# Fitting a minibinder to a greasy patch with an acidic edge

This site poses two chemical problems at once. Aromatic and aliphatic side chains form a patch that invites nonpolar packing, but beside it runs an acidic helix, whose carboxylates are costly to take out of water without a polar partner. The site belongs to a virulence factor domain-containing protein from an Actinomycetes bacterium, and the sequence may be just one domain of it.

Target sequence: MIRWRDIPAQVIARRGRDTARRLMPESFQEAIDAAAMVAGLTGSDEYAASFRTERRPCGEDLEAEAEAAYQRLLAEWTPEVLRAAVRSGGLREGGAG

Starting minibinder, 69 residues: SEEELRRAVAFLPIQAEVWERGGIFTPEQIPRIVRRKLRRLLAAGASDAEGLERVRELLEKYERKVAAQ

The predicted pose of the binder on its target:
């Protein structure tokens, strides 16, 4: 999974050269933009440094793995959770620095 | 506010560069995302001509790049 601070941006399931991708809905990218403005992290280096790639083992069916992860993130990141993360500059509750 | 909109417009070229270099989004995805954001900023009243022109040039660059692939 790729995220900016704690906010998910894209799910990528990969095995060798094969990949499956799910772009999070537009509201997630809007939340990332707003969060970056709140945190003052809009310079090239600062913005880039907050992207993280989280890796974990996945099964053989990349499309199914990507879809399942996408749906879990949608359920976890409700509009209310997204708005709270924006106010915290992109940090999930309990993850504030 | 007008300053916030100006800052948001100026952020788009920075974001696009970071996305491409980091492999965050594909070259096909980048101009689609930028166009959507620009549309929302214009609807919100973005009016900084220099910033808007830079975003238009950015979009043309990516559209040429995608067409060449």
């Amino acid at each position: 999974m790729i995220r900016w601070r704690d906010i998910p941006a894209q799910v990528i399931a990969r095995r060798g050269r094969d990949t499956a991708r799910r772009l999070m809905p537009e509201s997630f990218q809007e939340a990332i933009d707003a969060a970056a403005m709140v945190a003052g992290l809009t310079g090239s280096d600062e913005y880039a440094a907050s992207f993280r790639t989280e890796r974990r083992p996945c099964g053989e069916d990349l499309e199914a793995e990507a879809e399942a992860a996408y749906q879990r993130l949608l359920a976890e990141w409700t509009p209310e959770v997204l708005r709270a993360a924006v106010r915290s500059g992109g940090l999930r509750e309990g993850g504030a620095g | 506010s007008e300053e916030e909109l100006r800052r948001a417009v100026a952020f788009l070229p920075i974001q696009a560069e970071v996305w491409e270099r980091g492999g965050i989004f594909t070259p096909e995805q980048i101009p689609r995302i930028v166009r959507r954001k620009l549309r929302r900023l214009l609807a919100a009243g973005a009016s900084d001509a220099e910033g808007l022109e830079r975003v238009r040039e950015l979009l043309e660059k990516y559209e040429r790049k995608v067409a060449a692939q």

All structures and outcomes here were computed, with binding judged from models of the complex and never measured.

In the starting model, the binder's first helix laid F11, I14, Q15, V18 and W19 over the surface around target Y47. A loop presented I24 and F25, and the second helix turned R36, K37 and R40 toward target E26, E30 and D33. Each step was made on the best design so far and compared with it. Substitutions always refer to the binder.

## Step 1: K37→L

The modelled interface deteriorated sharply. K37, on the second helix, had formed salt bridges with target E30 and D33, and with leucine there the binder could not be placed reliably. Leucine cannot pair with either carboxylate, which probably accounted for the loss. The substitution was dropped.

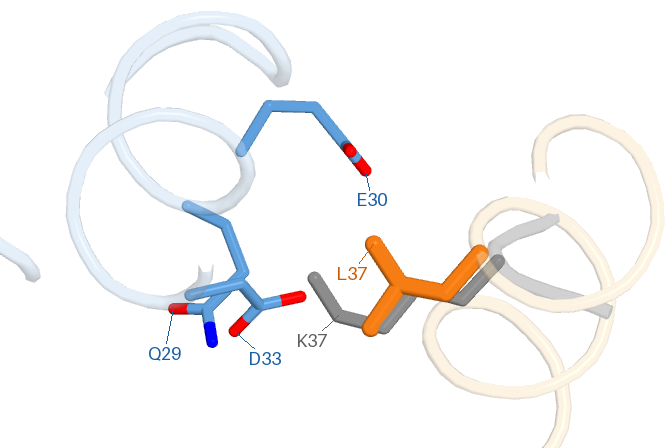
K37→L laid onto the earlier design's pose near target Q29, E30 and D33, with the old side chain gray, the new one orange and target residues blue. Dashes in these pictures mark polar contacts in a single prediction; the description keeps to bonds found in a majority of the models.

## Step 2: I24→A

This variant ranked lower and was set aside. In the loop, I24 had packed against target I2 and F51 while its backbone hydrogen-bonded to target Q10. The alanine version had no dependable pose. Alanine offers the same backbone groups, so the missing nonpolar bulk was the likelier cause.

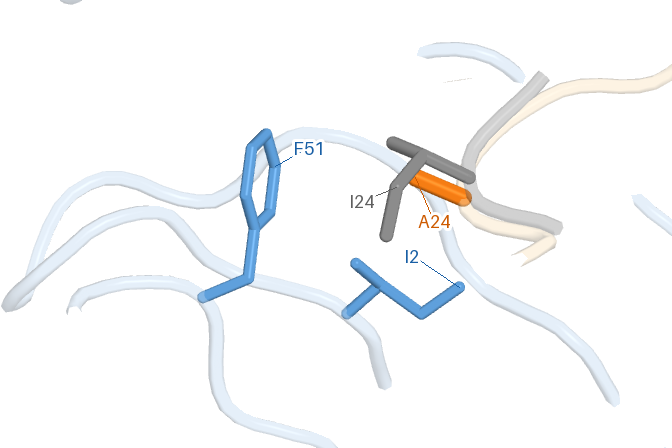
I24→A beside target I2 and F51.

## Step 3: F25→V

Predicted affinity decreased. The loop's F25 had rested against target L23 and Q29, whereas valine left the docking uncertain. Valine is also hydrophobic, but presumably lacked the ring's reach and broad face. Phenylalanine stayed.

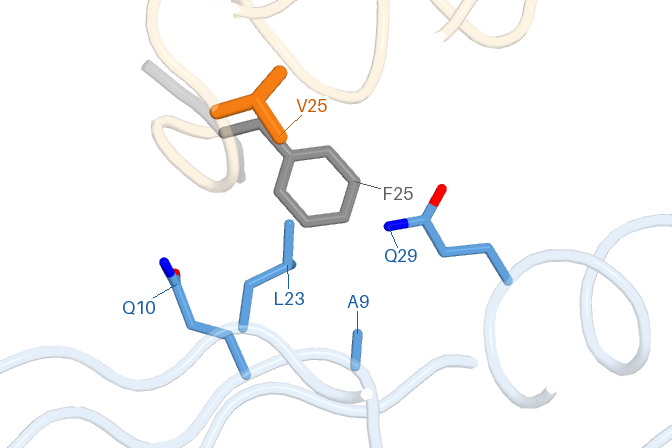
F25→V among target A9, Q10, L23 and Q29.

## Step 4: I14→N/V18→H

The modelled interaction got much weaker. On the first helix, I14 had touched target S44, and V18 had nestled among target S44, Y47, A48 and F51. The variant found no convincing pose and was discarded. Polar groups probably suited this snug, largely nonpolar surface poorly, though the two effects could not be separated.

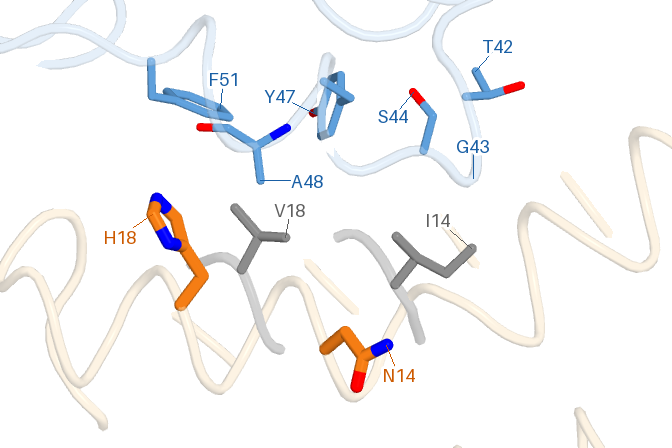
I14→N/V18→H near target S44, Y47, A48 and F51.

## Step 5: L5→F

This substitution was predicted to strengthen binding greatly, and it was carried forward. Neither leucine nor phenylalanine at this first-helix position made steady contact with the target. Elsewhere, binder F25 gained contact with target A9 and lost it with target Q29. That small shift hardly explained so large a gain. The ring may have improved the binder's own packing.

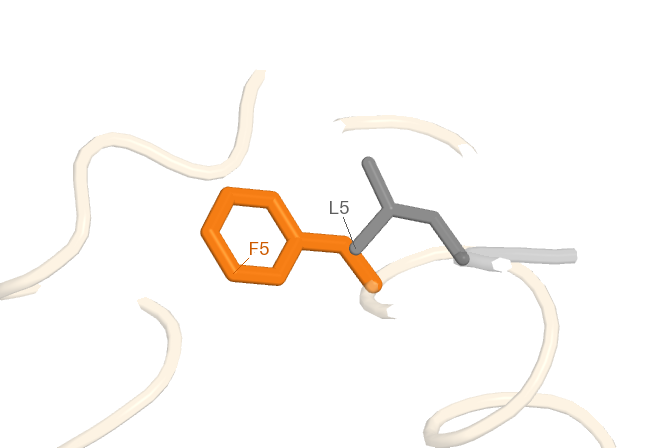
L5→F, with no target residue close enough to be drawn.

## Step 6: T26→W

The design ranked lower than the L5→F variant, so threonine was retained. Both side chains at this loop position packed against target R21. With tryptophan, however, three other contacts disappeared: binder V18 with target S44, binder F25 with target A9, and the hydrogen bond from binder Q29 to target Q10. The bulky indole may have nudged its neighbours out of place.

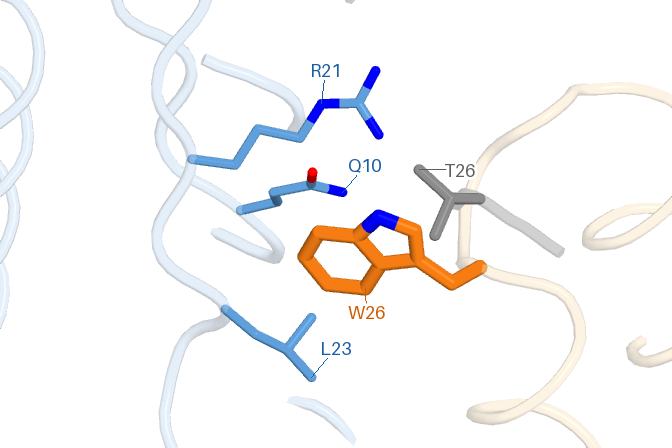
T26→W near target Q10, R21 and L23.

## Step 7: K37→Y

The modelled interface deteriorated, and lysine was kept. In place of two salt bridges to target E30 and D33, tyrosine only grazed D33. Its hydroxyl can donate a hydrogen bond but supplies no positive charge. Together with the leucine result, this suggested that the acidic pair favored a cation.

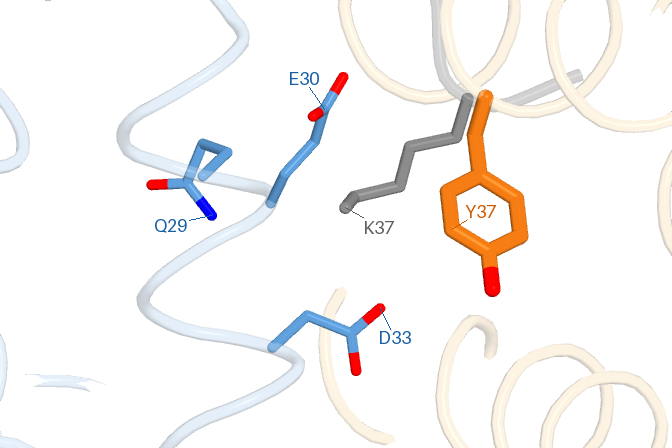
K37→Y facing target Q29, E30 and D33.

## Step 8: I24→F

Predicted affinity increased, making this the best design so far. By this stage I24 packed only against target F51, having lost its earlier contact with target I2. Phenylalanine reached both and preserved the backbone hydrogen bond to target Q10. A larger nonpolar side chain apparently filled the space better, consistent with the loss seen for alanine.

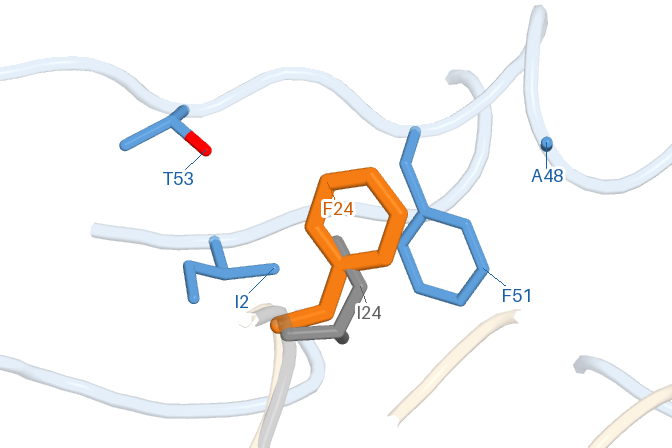
I24→F near target I2, A48, F51 and T53.

## Step 9: Q15→E

Binding was predicted to weaken severely. From the first helix, Q15 had hydrogen-bonded to target D33 and Y47 and packed against the tyrosine. Glutamate gave no trustworthy pose and was rejected. Although nearly the same shape, it replaces an amide that donates hydrogen bonds with a carboxylate, which would be expected to repel D33.

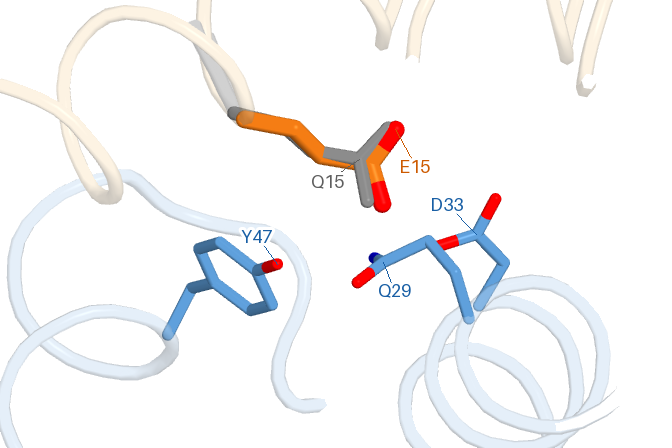
Q15→E laid onto the earlier design's pose, near target Q29, D33 and Y47.

## Step 10: I14→K/Q15→E

This pair ranked far lower and was not kept. Binder I14 had packed on target S44 and Q15 had bonded to target D33 and Y47, but the variant had no well-defined placement. Since Q15→E had caused a large loss alone, the step showed only that lysine at position 14 did not rescue it.

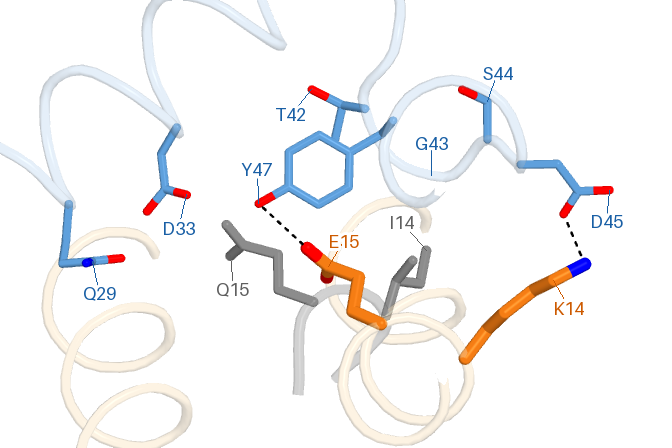
I14→K/Q15→E near target D33, S44, D45 and Y47.

## Step 11: F25→S

The modelled interaction became far weaker, so F25 again stayed. Its ring had by then been lying against target A9, Q10 and L23, and with serine the complex could not be modelled with confidence. Serine and valine both lost ground here, pointing to a need for a large nonpolar surface.

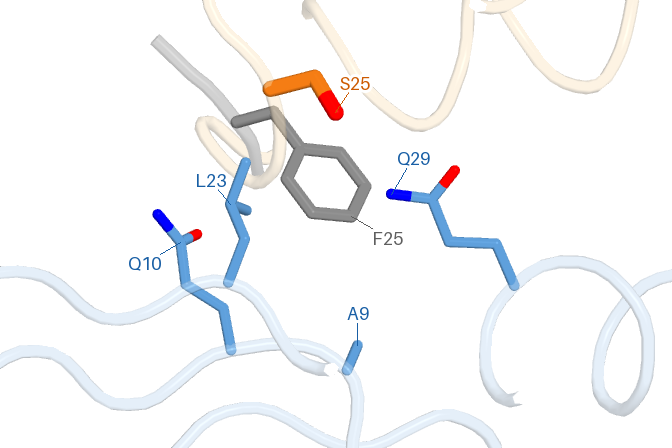
F25→S among target A9, Q10, L23 and Q29.

## Step 12: A10→D/Q15→E

Predicted affinity decreased steeply, and both substitutions were dropped. Binder A10, on the first helix, had made no lasting target contact, while Q15 had held its hydrogen bonds to target D33 and Y47. Once more the pose was unresolved. Glutamate at position 15 could have accounted for this alone, leaving the aspartate's effect unknown.

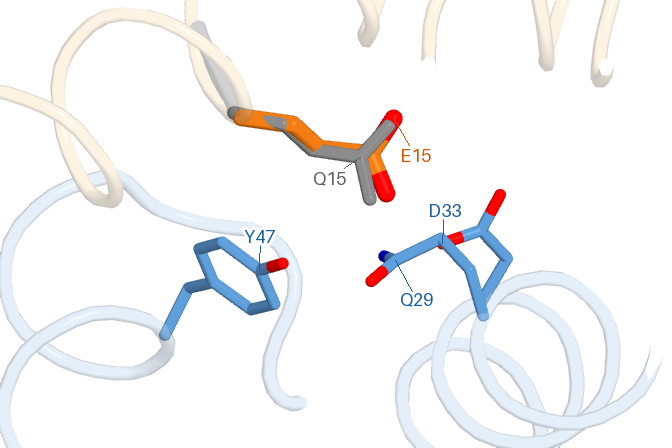
The Q15→E substitution of this pair laid onto the earlier design's pose, near target Q29, D33 and Y47.

## Step 13: R36→N/R40→M

The modelled interface improved, and both second-helix substitutions were carried forward. R36 had been packing against target E26, as asparagine also did. R40 had formed salt bridges with target E26 and E30 and packed on E30; methionine kept only the packing.

The contacts did not explain a gain that came with fewer salt bridges. Exposed ion pairs can be worth little, and removing two arginines may have eased repulsion within a very basic helix. Neither substitution could be credited separately.

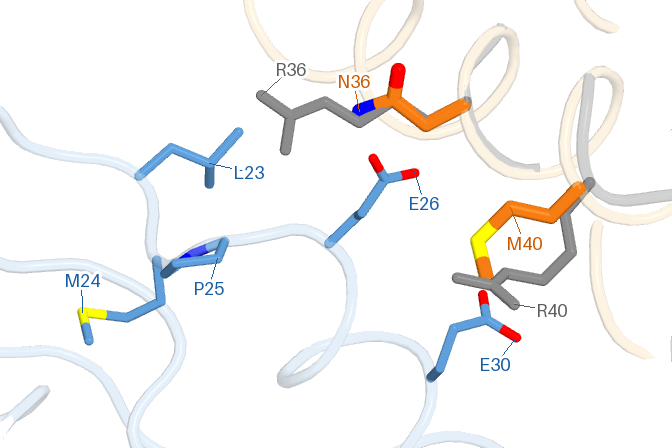
R36→N/R40→M near target L23, P25, E26 and E30.

## Step 14: Q15→K/F24→Y

This combination was predicted to weaken binding and was not adopted. Lysine formed a salt bridge with target D33 and packed against D33 and Y47, but lacked glutamine's hydrogen bonds to those two residues. Tyrosine reproduced the contacts of F24 with target I2, F51 and Q10. Binder R7 also lost contact with target M37. The missing hydrogen bonds or the added hydroxyl might have been responsible; either way, a new salt bridge did not ensure a gain.

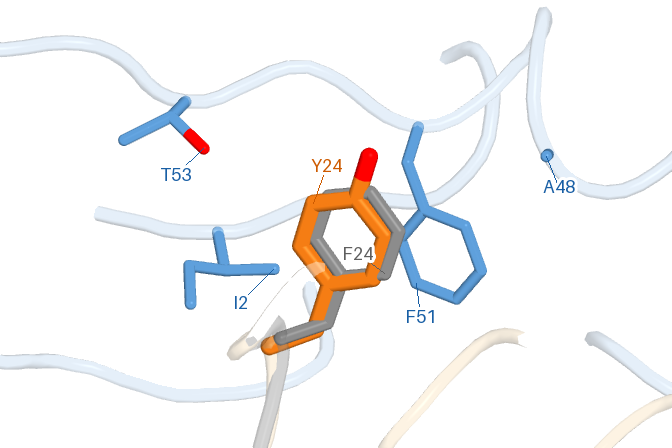
The F24→Y substitution of this pair, near target I2, A48, F51 and T53.

## Step 15: F24→D

The modelled interface deteriorated badly, and phenylalanine remained. Its ring had covered target I2 and F51, with the backbone bonded to target Q10, whereas the aspartate variant had no credible pose. A short, charged side chain would give up that packing and be costly to bury between hydrophobic residues.

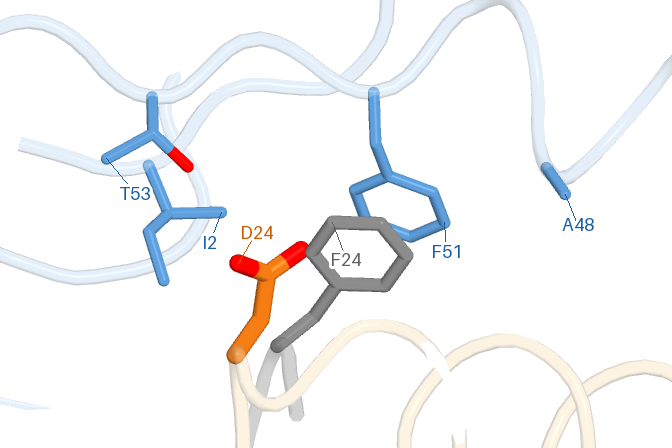
F24→D laid onto the earlier design's pose, near target I2, A48, F51 and T53.

## Step 16: R7→I

The variant ranked much lower and was discarded. On the first helix, R7 had packed against target M37, and isoleucine did so too, so the contacts left the drop unexplained. Arginine's length, charge or greater preference for helices may have mattered.

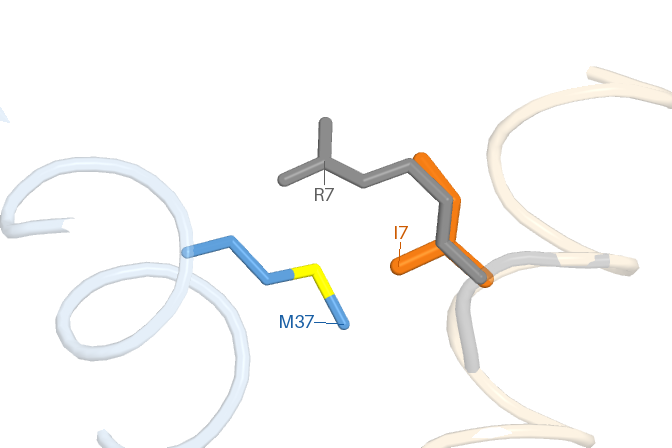
R7→I beside target M37.

## Step 17: R7→Y

The modelled interaction got weaker, though by less than with isoleucine, and arginine was retained. Tyrosine also preserved the packing on target M37, so again the contacts offered no explanation. Simply touching the methionine did not seem sufficient.

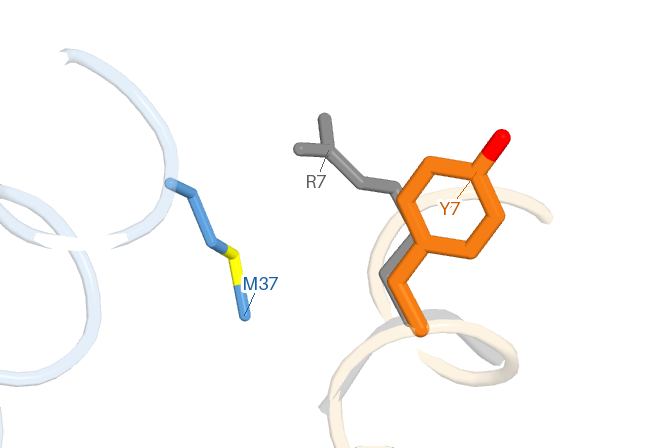
R7→Y beside target M37.

## The resulting design

The best design overall carried L5→F/I24→F/R36→N/R40→M. It ranked far higher than the starting design, and its interface was predicted with confidence.

Final sequence: SEEEFRRAVAFLPIQAEVWERGGFFTPEQIPRIVRNKLRMLLAAGASDAEGLERVRELLEKYERKVAAQ

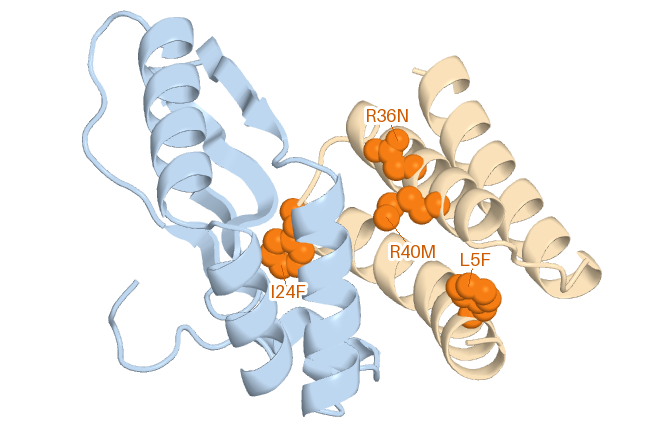
The whole final complex, with the target pale blue, the binder pale orange and the side chains that differ from the start as orange spheres.

## What this target wants from a binder

The predictions favored nonpolar cover around target Y47 and F51, supplied by binder F11, I14, V18 and W19. F11 also reached target A36, M37 and T42, and W19 hydrogen-bonded to Y47, although neither binder position was varied. In the loop, phenylalanine was preferred both at position 24, against target I2 and F51, and at position 25, against target A9, Q10 and L23.

Along the acidic edge, the models favored a neutral amide at binder position 15, bonding to target D33 and Y47, and lysine at position 37, pairing with target E30 and D33. Positive charge was not needed everywhere: N36 and M40 together outranked two arginines, in a design where binder R39 formed a salt bridge with target E26. Arginine at position 7 and phenylalanine at position 5 were also favored, for reasons their contacts did not reveal.

The predictions argued against small or acidic residues in place of the loop's rings, tryptophan at position 26, and polar residues at positions 14 and 18 together. Near target D33, they disfavored both removing the charge of binder K37 and placing a carboxylate at position 15.